A helical face rich in methionine and aromatic side chains, bordered by charged groups and an N-terminal loop, poses a mixed chemical problem: a binder must cover the nonpolar surface while replacing the hydrogen bonds that polar neighbours would otherwise make with water. Here that face belongs to a DUF3175 domain-containing protein, and the binder is a nanobody.

Target sequence: MDLEPGVFIGTDPRKIALSLKHSADSSYRCKAGPFVSAMAMLNFYINRAGKHLSVQQREILEKAKDELRKLYGK

Starting nanobody: QVQLQESGGGLVQAGGSLRLSCAASGSITSNYDMGWYRQAPGKEREFVATITSGGSTNYADSVKGRFTISRDNAKNTVYLQMNSLKPEDTAVYYCAVPQYTDSTGLSGKLYWGQGTQVTVSS

In silico complex, binder last:
Amino acid sequence: MDLEPGVFIGTDPRKIALSLKHSADSSYRCKAGPFVSAMAMLNFYINRAGKHLSVQQREILEKAKDELRKLYGK
Amino acid sequence: QVQLQESGGGLVQAGGSLRLSCAASGSITSNYDMGWYRQAPGKEREFVATITSGGSTNYADSVKGRFTISRDNAKNTVYLQMNSLKPEDTAVYYCAVPQYTDSTGLSGKLYWGQGTQVTVSS
């Protein structure tokens, strides 16, 4: 899946989740299915950024996980 | 593009050990992150472990203390040492690499390997 530039620096959890869903749903290469792939990319980013995420940005990204679950009915 | 090849799967008795490898090749950038996922029949693919380019690791609760992820950057290879294996560890194991495609580091592609079967008999 091809992510939109700057998706993980946004401040609106629902907009982040919608962007990830659009990227995952549009990807021909999603072997694991779009939800697992979108959640994987979000978790990879959180781990990559690690201690360099502000408390505020980490909270936004954790809320984006919840929004992503809602968008896929999980 | 990026090609991922898992190896090291097989049949093992409960309590045994296996070491999986995931070799990355093709147009891979340095400083890639990698994760292991697994999929049992009829179930959704689930997270097992991740390692960042800097060596930081995270594990699923179900495998903590039993599985160890490591990397050899010279070989572009990531390993999963699986100890104290249980029948519930039976699955196809997949490696995954998020590959960023521009200089921002905030966009990328997600690549999956072909999978390697792990079967743990009681």
């Amino acid at each position: 899946m091809d992510l939109e530039p700057g998706v993980f620096i946004g401040t609106d959890p629902r907009k982040i989740a919608l962007s990830l869903k659009h990227s995952a749903d549009s990807s021909y290469r999603c072997k694991a299915g779009p939800f697992v792939s979108a959640m994987a990319m979000l978790n990879f980013y959180i781990n990559r950024a690690g201690k360099h995420l502000s408390v505020q940005q980490r909270e936004i990204l954790e809320k984006a996980k919840d929004e992503l679950r809602k968008l896929y009915g999980k | 593009q990026v090609q991922l090849q898992e190896s090291g799967g097989g049949l093992v008795q409960a309590g045994g050990s296996l070491r999986l490898s995931c070799a990355a090749s093709g147009s891979i950038t340095s400083n890639y992150d990698m994760g292991w996922y697994r999929q049992a029949p009829g179930k959704e693919r689930e997270f097992v472990a991740t390692i960042t380019s800097g060596g930081s690791t995270n594990y699923a609760d179900s495998v903590k203390g039993r599985f160890t992820i490591s990397r050899d950057n010279a070989k572009n290879t990531v390993y999963l040492q699986m100890n104290s294996l249980k029948p519930e560890d039976t699955a196809v194991y997949y490696c995954a690499v998020p590959q960023y495609t521009d200089s921002t580091g905030l966009s990328g592609k997600l690549y999956w390997g072909q999978g390697t079967q792990v079967t743990v008999s009681s």

All structures and binding outcomes below come from computation, and none is an experimental measurement. Numbering runs sequentially along each chain rather than by an antibody scheme. Swaps are always in the nanobody, and each variant is compared with the reference, the best design so far.

## Variant 1: positions 107 and 109

In CDR3, S107 grazes target L3, and K109 brushes target M1 and M41. What do S107V and K109P do together?

Result: Predicted affinity falls sharply, and no reliable pose emerges. Proline may constrain the loop unfavourably, but the swaps cannot be judged separately.

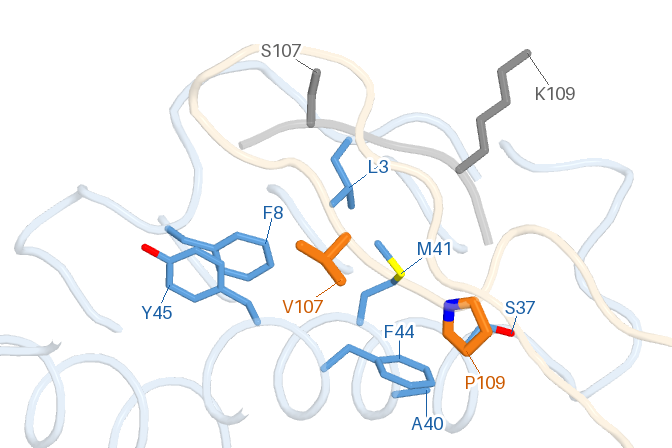
S107V and K109P overlaid on the reference pose near target L3 and M41, with old side chains gray, new ones orange and target residues blue. Dashes in these pictures mark polar contacts in a single prediction; the discussion ignores those that don't recur across predictions.

## Variant 2: CDR1 and CDR3

M34 in CDR1 skims target F44. In CDR3, P98 rests on target M41 and F44, S103 has no stable partner, and L106 lies against target G6. How does the combination M34A, P98A, S103P and L106F fare?

Result: It scores above the start and becomes the reference. A34 and A98 keep their predecessors' contacts. The P103 backbone hydrogen-bonds to target R48, while F106 covers target P5, G6 and I9 and bonds backbone to backbone with G6. Binder N31 also gains a bond to target R48, and binder L110 one to target M1. A better-seated CDR3 is plausible, though no single swap can take the credit.

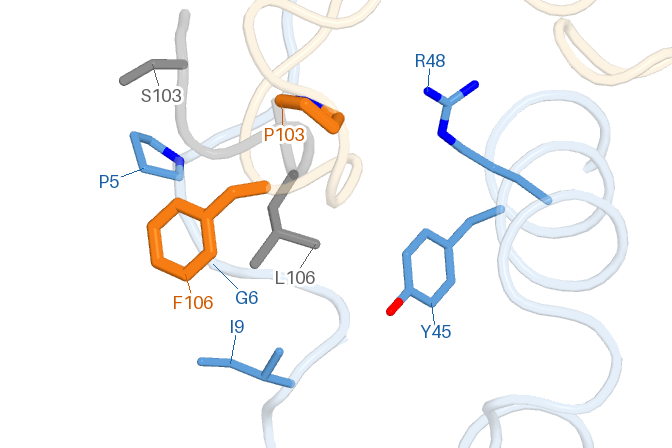
L106F and S103P with target P5, G6, I9, Y45 and R48.

## Variant 3: position 109

K109 now lies against target D2. What happens with K109S?

Result: Predicted affinity rises, and the swap is kept. Serine hydrogen-bonds to target D2. Although lysine has the complementary charge, it forms no salt bridge here, so a short, well-placed hydroxyl probably serves better.

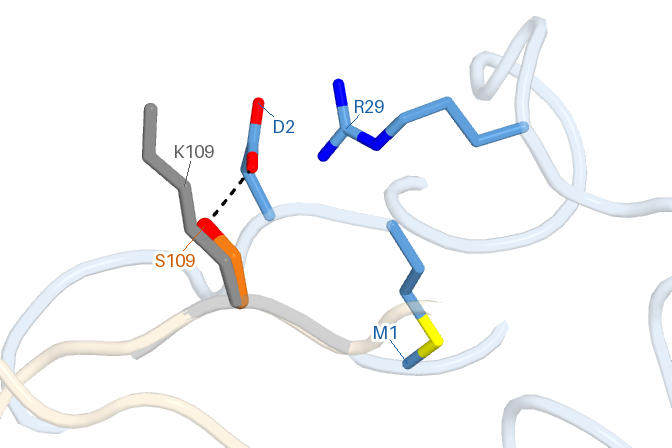
K109S with target M1, D2 and R29.

## Variant 4: position 98

A98 sits on target M41 and F44. How does the longer side chain of A98M fare?

Result: The variant scores below the reference. Methionine keeps target F44 and reaches L3 but loses M41, and binder T52 leaves target N47. The space seems better suited to a compact residue.

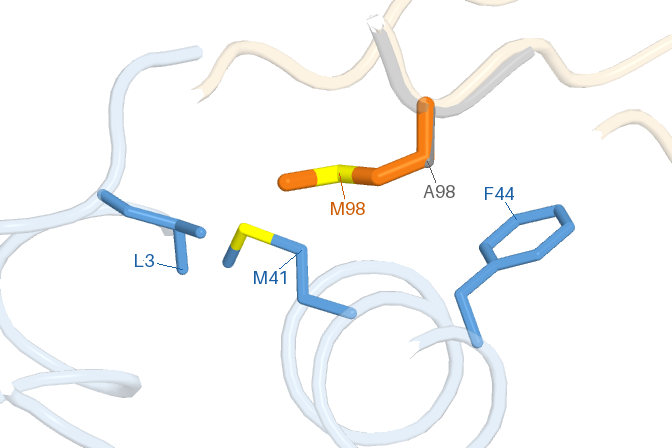
A98M with target L3, M41 and F44.

## Variant 5: positions 99 and 106

In CDR3, Q99 has no lasting target contact, while F106 covers target P5 and G6 and bonds to the G6 backbone. What follows from Q99N with F106Y?

Result: The pair is predicted to boost binding and is carried forward. N99 remains unengaged, and Y106 repeats the phenylalanine's contacts. Binder N31 now bonds to target R48 through backbone, and binder S109 nestles against target D2. These small shifts do not clearly explain the gain.

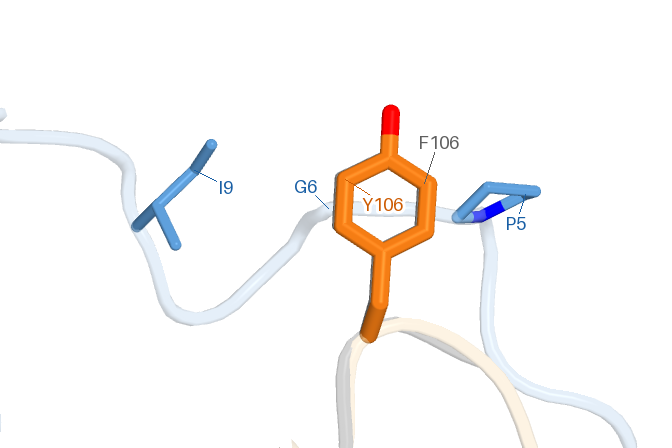
F106Y with target P5, G6 and I9.

## Variant 6: position 33

D33 in CDR1 touches target F44 and R48, forming a salt bridge with the latter. What is the effect of D33N?

Result: Predicted affinity falls steeply, with no dependable pose. Asparagine nearly matches aspartate in shape but is neutral, which suggests that the charge pairing with target R48 matters greatly.

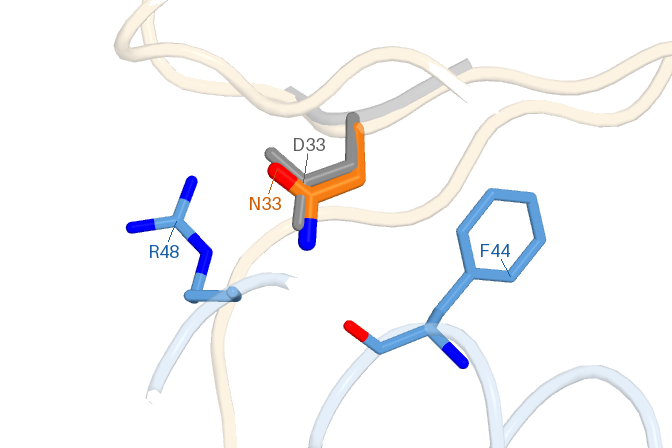
D33N overlaid on the reference pose with target F44 and R48.

## Variant 7: position 100

Y100 in CDR3 lies against target M41 and R48 and hydrogen-bonds to the backbone of target Y45. How does Y100Q compare?

Result: It scores far below the reference. Glutamine retains only target R48, and binder Y106 loses its bond to target G6. Tyrosine probably supplies both a broad packing surface and a hydroxyl at the right distance.

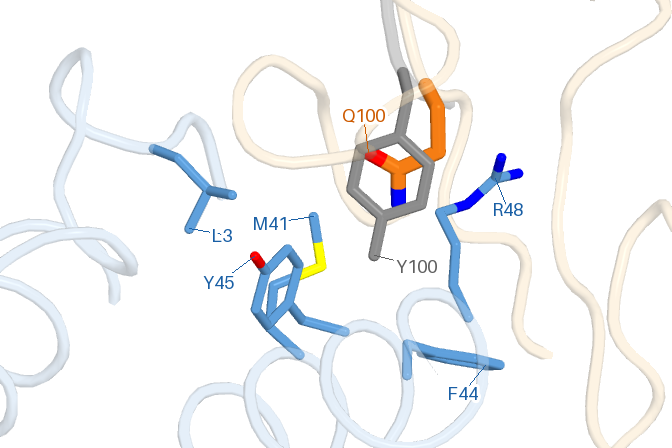
Y100Q with target M41, F44, Y45 and R48.

## Variant 8: along CDR3

Y100 contacts target M41, Y45 and R48, P103 bonds to target R48, S109 bonds to target D2, and Y111 rests on target R29. What comes of Y100V, P103E, S109D and Y111D?

Result: They are predicted to diminish binding greatly. D109 gains a salt bridge with target R29 and hydrogen bonds to target M1 and S27. However, V100 keeps only target R48, and E103 and D111 make just glancing contacts. The new polar links apparently cannot offset the combined losses.

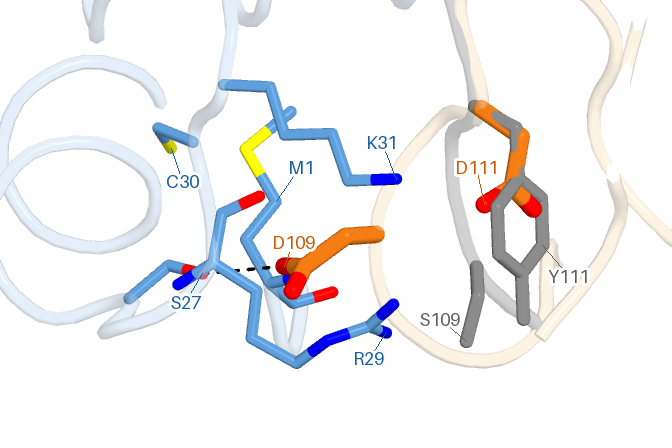
S109D and Y111D, with the reference overlaid on the variant's pose, near target M1, S27 and R29.

## Variant 9: position 111

Y111 rests on target R29. What does the negative charge of Y111E bring?

Result: Predicted affinity falls. Glutamate stays against target R29 and forms a salt bridge, but binder S109 loses its bond to target D2. An exposed ion pair may be worth less than the ring and that neighbouring bond.

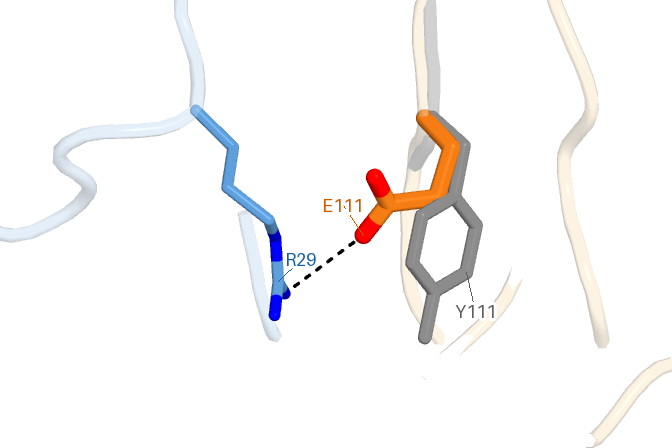
Y111E with target R29.

## Variant 10: position 111 again

With Y111 still on target R29 in the reference, what about the neutral Y111Q?

Result: This variant scores far below the reference. Glutamine hardly reaches target R29, and the bond from binder S109 to target D2 again disappears. Glutamate's charge probably compensates in part for the missing ring, which an amide cannot do.

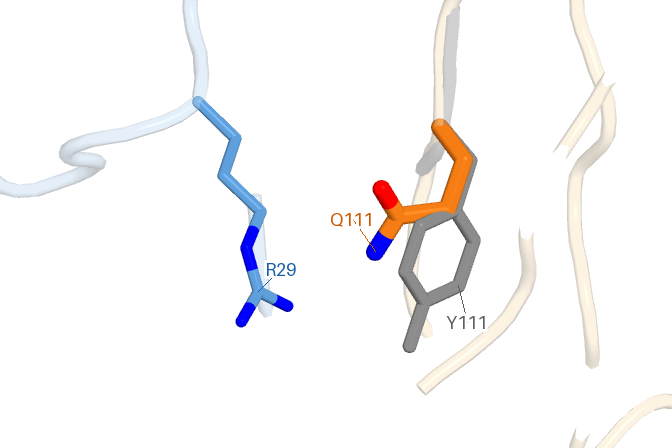
Y111Q with target R29.

## Variant 11: positions 100 to 108

Y100 spans target M41, Y45 and R48, P103 bonds to target R48, Y106 covers target P5 and G6, and G108 pairs with the backbone of target L3. How do Y100F, P103S, Y106L and G108A fare?

Result: A large fall in affinity is predicted. F100 loses target M41 and Y45, and S103 only skims target R48. L106 trades packing on target P5 and G6 for I9, though the backbone bonds at 106 and 108 survive. The missing hydroxyl at 100 is one suspect among several.

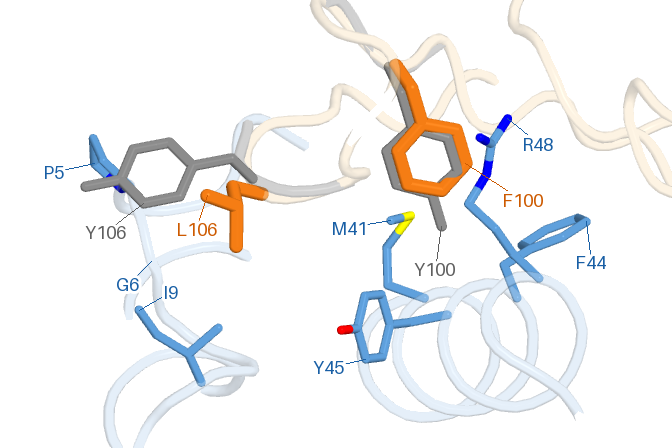
Y106L and Y100F with target P5, G6, I9, M41, Y45 and R48.

## Variant 12: positions 104 and 105

In CDR3, T104 grazes target Y45, and G105 lightly touches target F8, Y45 and R48. What happens with T104M and G105W?

Result: The pair is predicted to diminish binding markedly. M104 finds no stable partner. W105 takes over target P5 and G6 and reaches I9, while binder Y106 shifts to target Y45. Binder Y100 loses target M41, and binder P103 its bond to target R48. The added bulk seems to push the loop out of register.

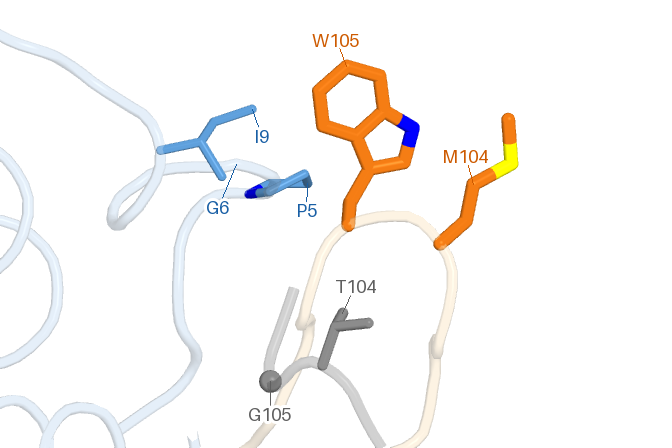
G105W and T104M, with the reference overlaid on the variant's pose, near target P5, G6 and I9.

## Variant 13: positions 104 and 109

T104 sits at the edge of target Y45, and S109 bonds to target D2. What do T104M and S109W do?

Result: Predicted affinity falls a long way, and no pose is trustworthy. Tryptophan may crowd the target's N-terminus, but T104M could also contribute.

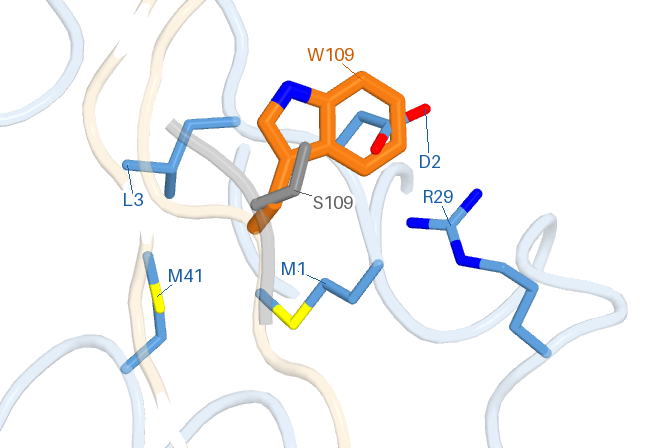
S109W overlaid on the reference pose with target M1, D2, L3 and R29.

## Variant 14: positions 53 and 110

S53 in CDR2 hydrogen-bonds to target R48. L110 in CDR3 contacts target M1, S37, M41 and F44, and pairs with the M1 backbone. How do S53R and L110V compare?

Result: The variant scores far below the reference. R53 has no steady partner, and V110 retains only target M41. Both swaps are plausible causes, since arginine brings like charge toward target R48 and valine has less reach than leucine.

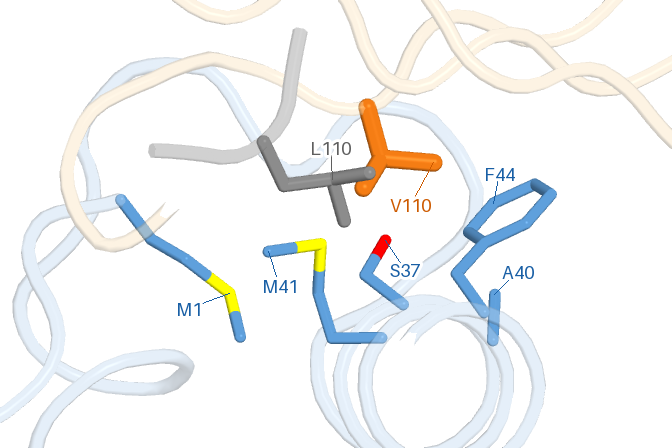
L110V with target M1, S37, M41 and F44.

## Variant 15: position 97

V97, at the base of CDR3, makes only slight contact with target F44. What is the effect of V97P?

Result: Predicted affinity falls heavily, leaving no credible pose. So marginal a contact cannot explain this. Proline lacks a backbone NH and may disrupt the strand that supports CDR3.

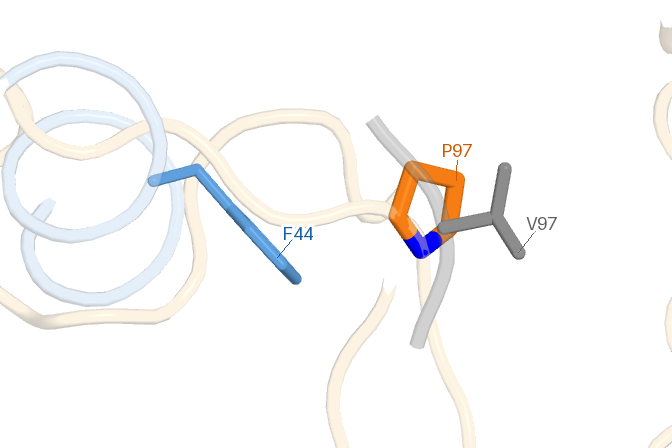
V97P overlaid on the reference pose with target F44.

## Variant 16: position 109 again

S109 touches and hydrogen-bonds to target D2. What does S109G do?

Result: It is predicted to diminish binding. Glycine merely brushes target M1, D2 and M41. Together with K109S, this suggests that serine contributes through its hydroxyl as well as its small size.

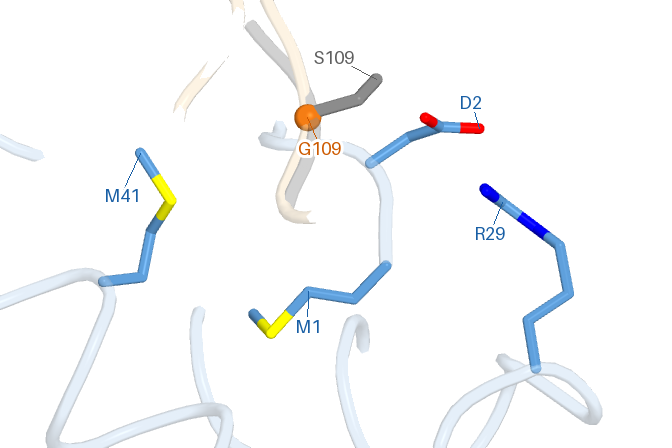
S109G with target M1, D2, R29 and M41.

## Variant 17: positions 32 and 106

Y32 in CDR1 skims target R48, and Y106 covers target P5 and G6, bonding to the G6 backbone. What follows from Y32N with Y106H?

Result: The pair scores far below the reference. N32 has no lasting contact, and H106 moves to target F8, I9 and Y45. Binder Y100 loses target M41, and binder P103 its bond to target R48. CDR3 appears to settle differently, though either swap could be responsible.

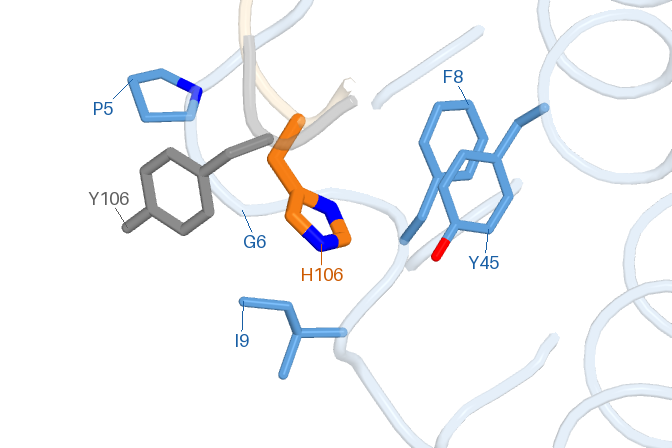
Y106H with target P5, G6, F8, I9 and Y45.

## What the target wants

The best design is variant 5, which carries M34A, P98A, Q99N, S103P, L106Y and K109S. It has a confidently modelled interface and far higher predicted affinity than the start.

Final nanobody: QVQLQESGGGLVQAGGSLRLSCAASGSITSNYDAGWYRQAPGKEREFVATITSGGSTNYADSVKGRFTISRDNAKNTVYLQMNSLKPEDTAVYYCAVANYTDPTGYSGSLYWGQGTQVTVSS

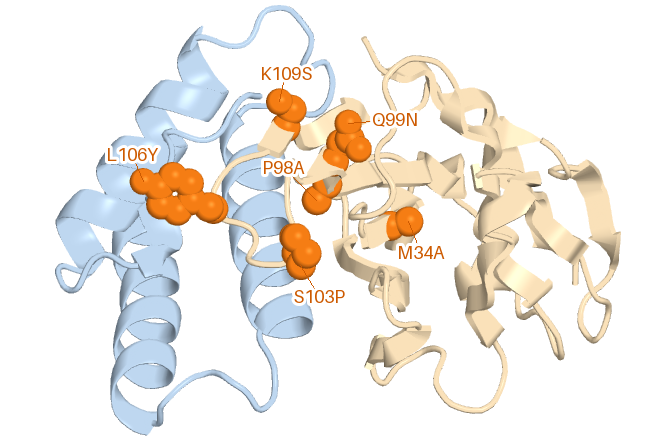
The final complex, with the target pale blue, the binder pale orange and side chains that differ from the start as orange spheres.

On the helical face, the predictions favor compact A98 and leucine at 110 against target M41 and F44, with tyrosine at 100 reaching the target Y45 backbone. Target R48 calls for a negative charge at binder 33, supported by hydrogen bonds from binder N31, S53 and P103. Framework residues Y37, R45 and W112 cover target A32, V36 and A40, and binder E44 pairs with target K74, although none of these is varied here.

Along the target's N-terminal loop, the favored arrangement has backbone bonds from binder 106, 108 and 110, a tyrosine or phenylalanine at 106 over target P5 and G6, and serine at 109 for target D2. Tyrosine at 111 suits target R29 better than glutamate or glutamine does.

The predictions argue against neutralizing D33, replacing Y100, lengthening the side chain at 98 or putting proline at 97. Bulk at 104, 105 or 109 is also suspect, though that evidence comes from combined swaps.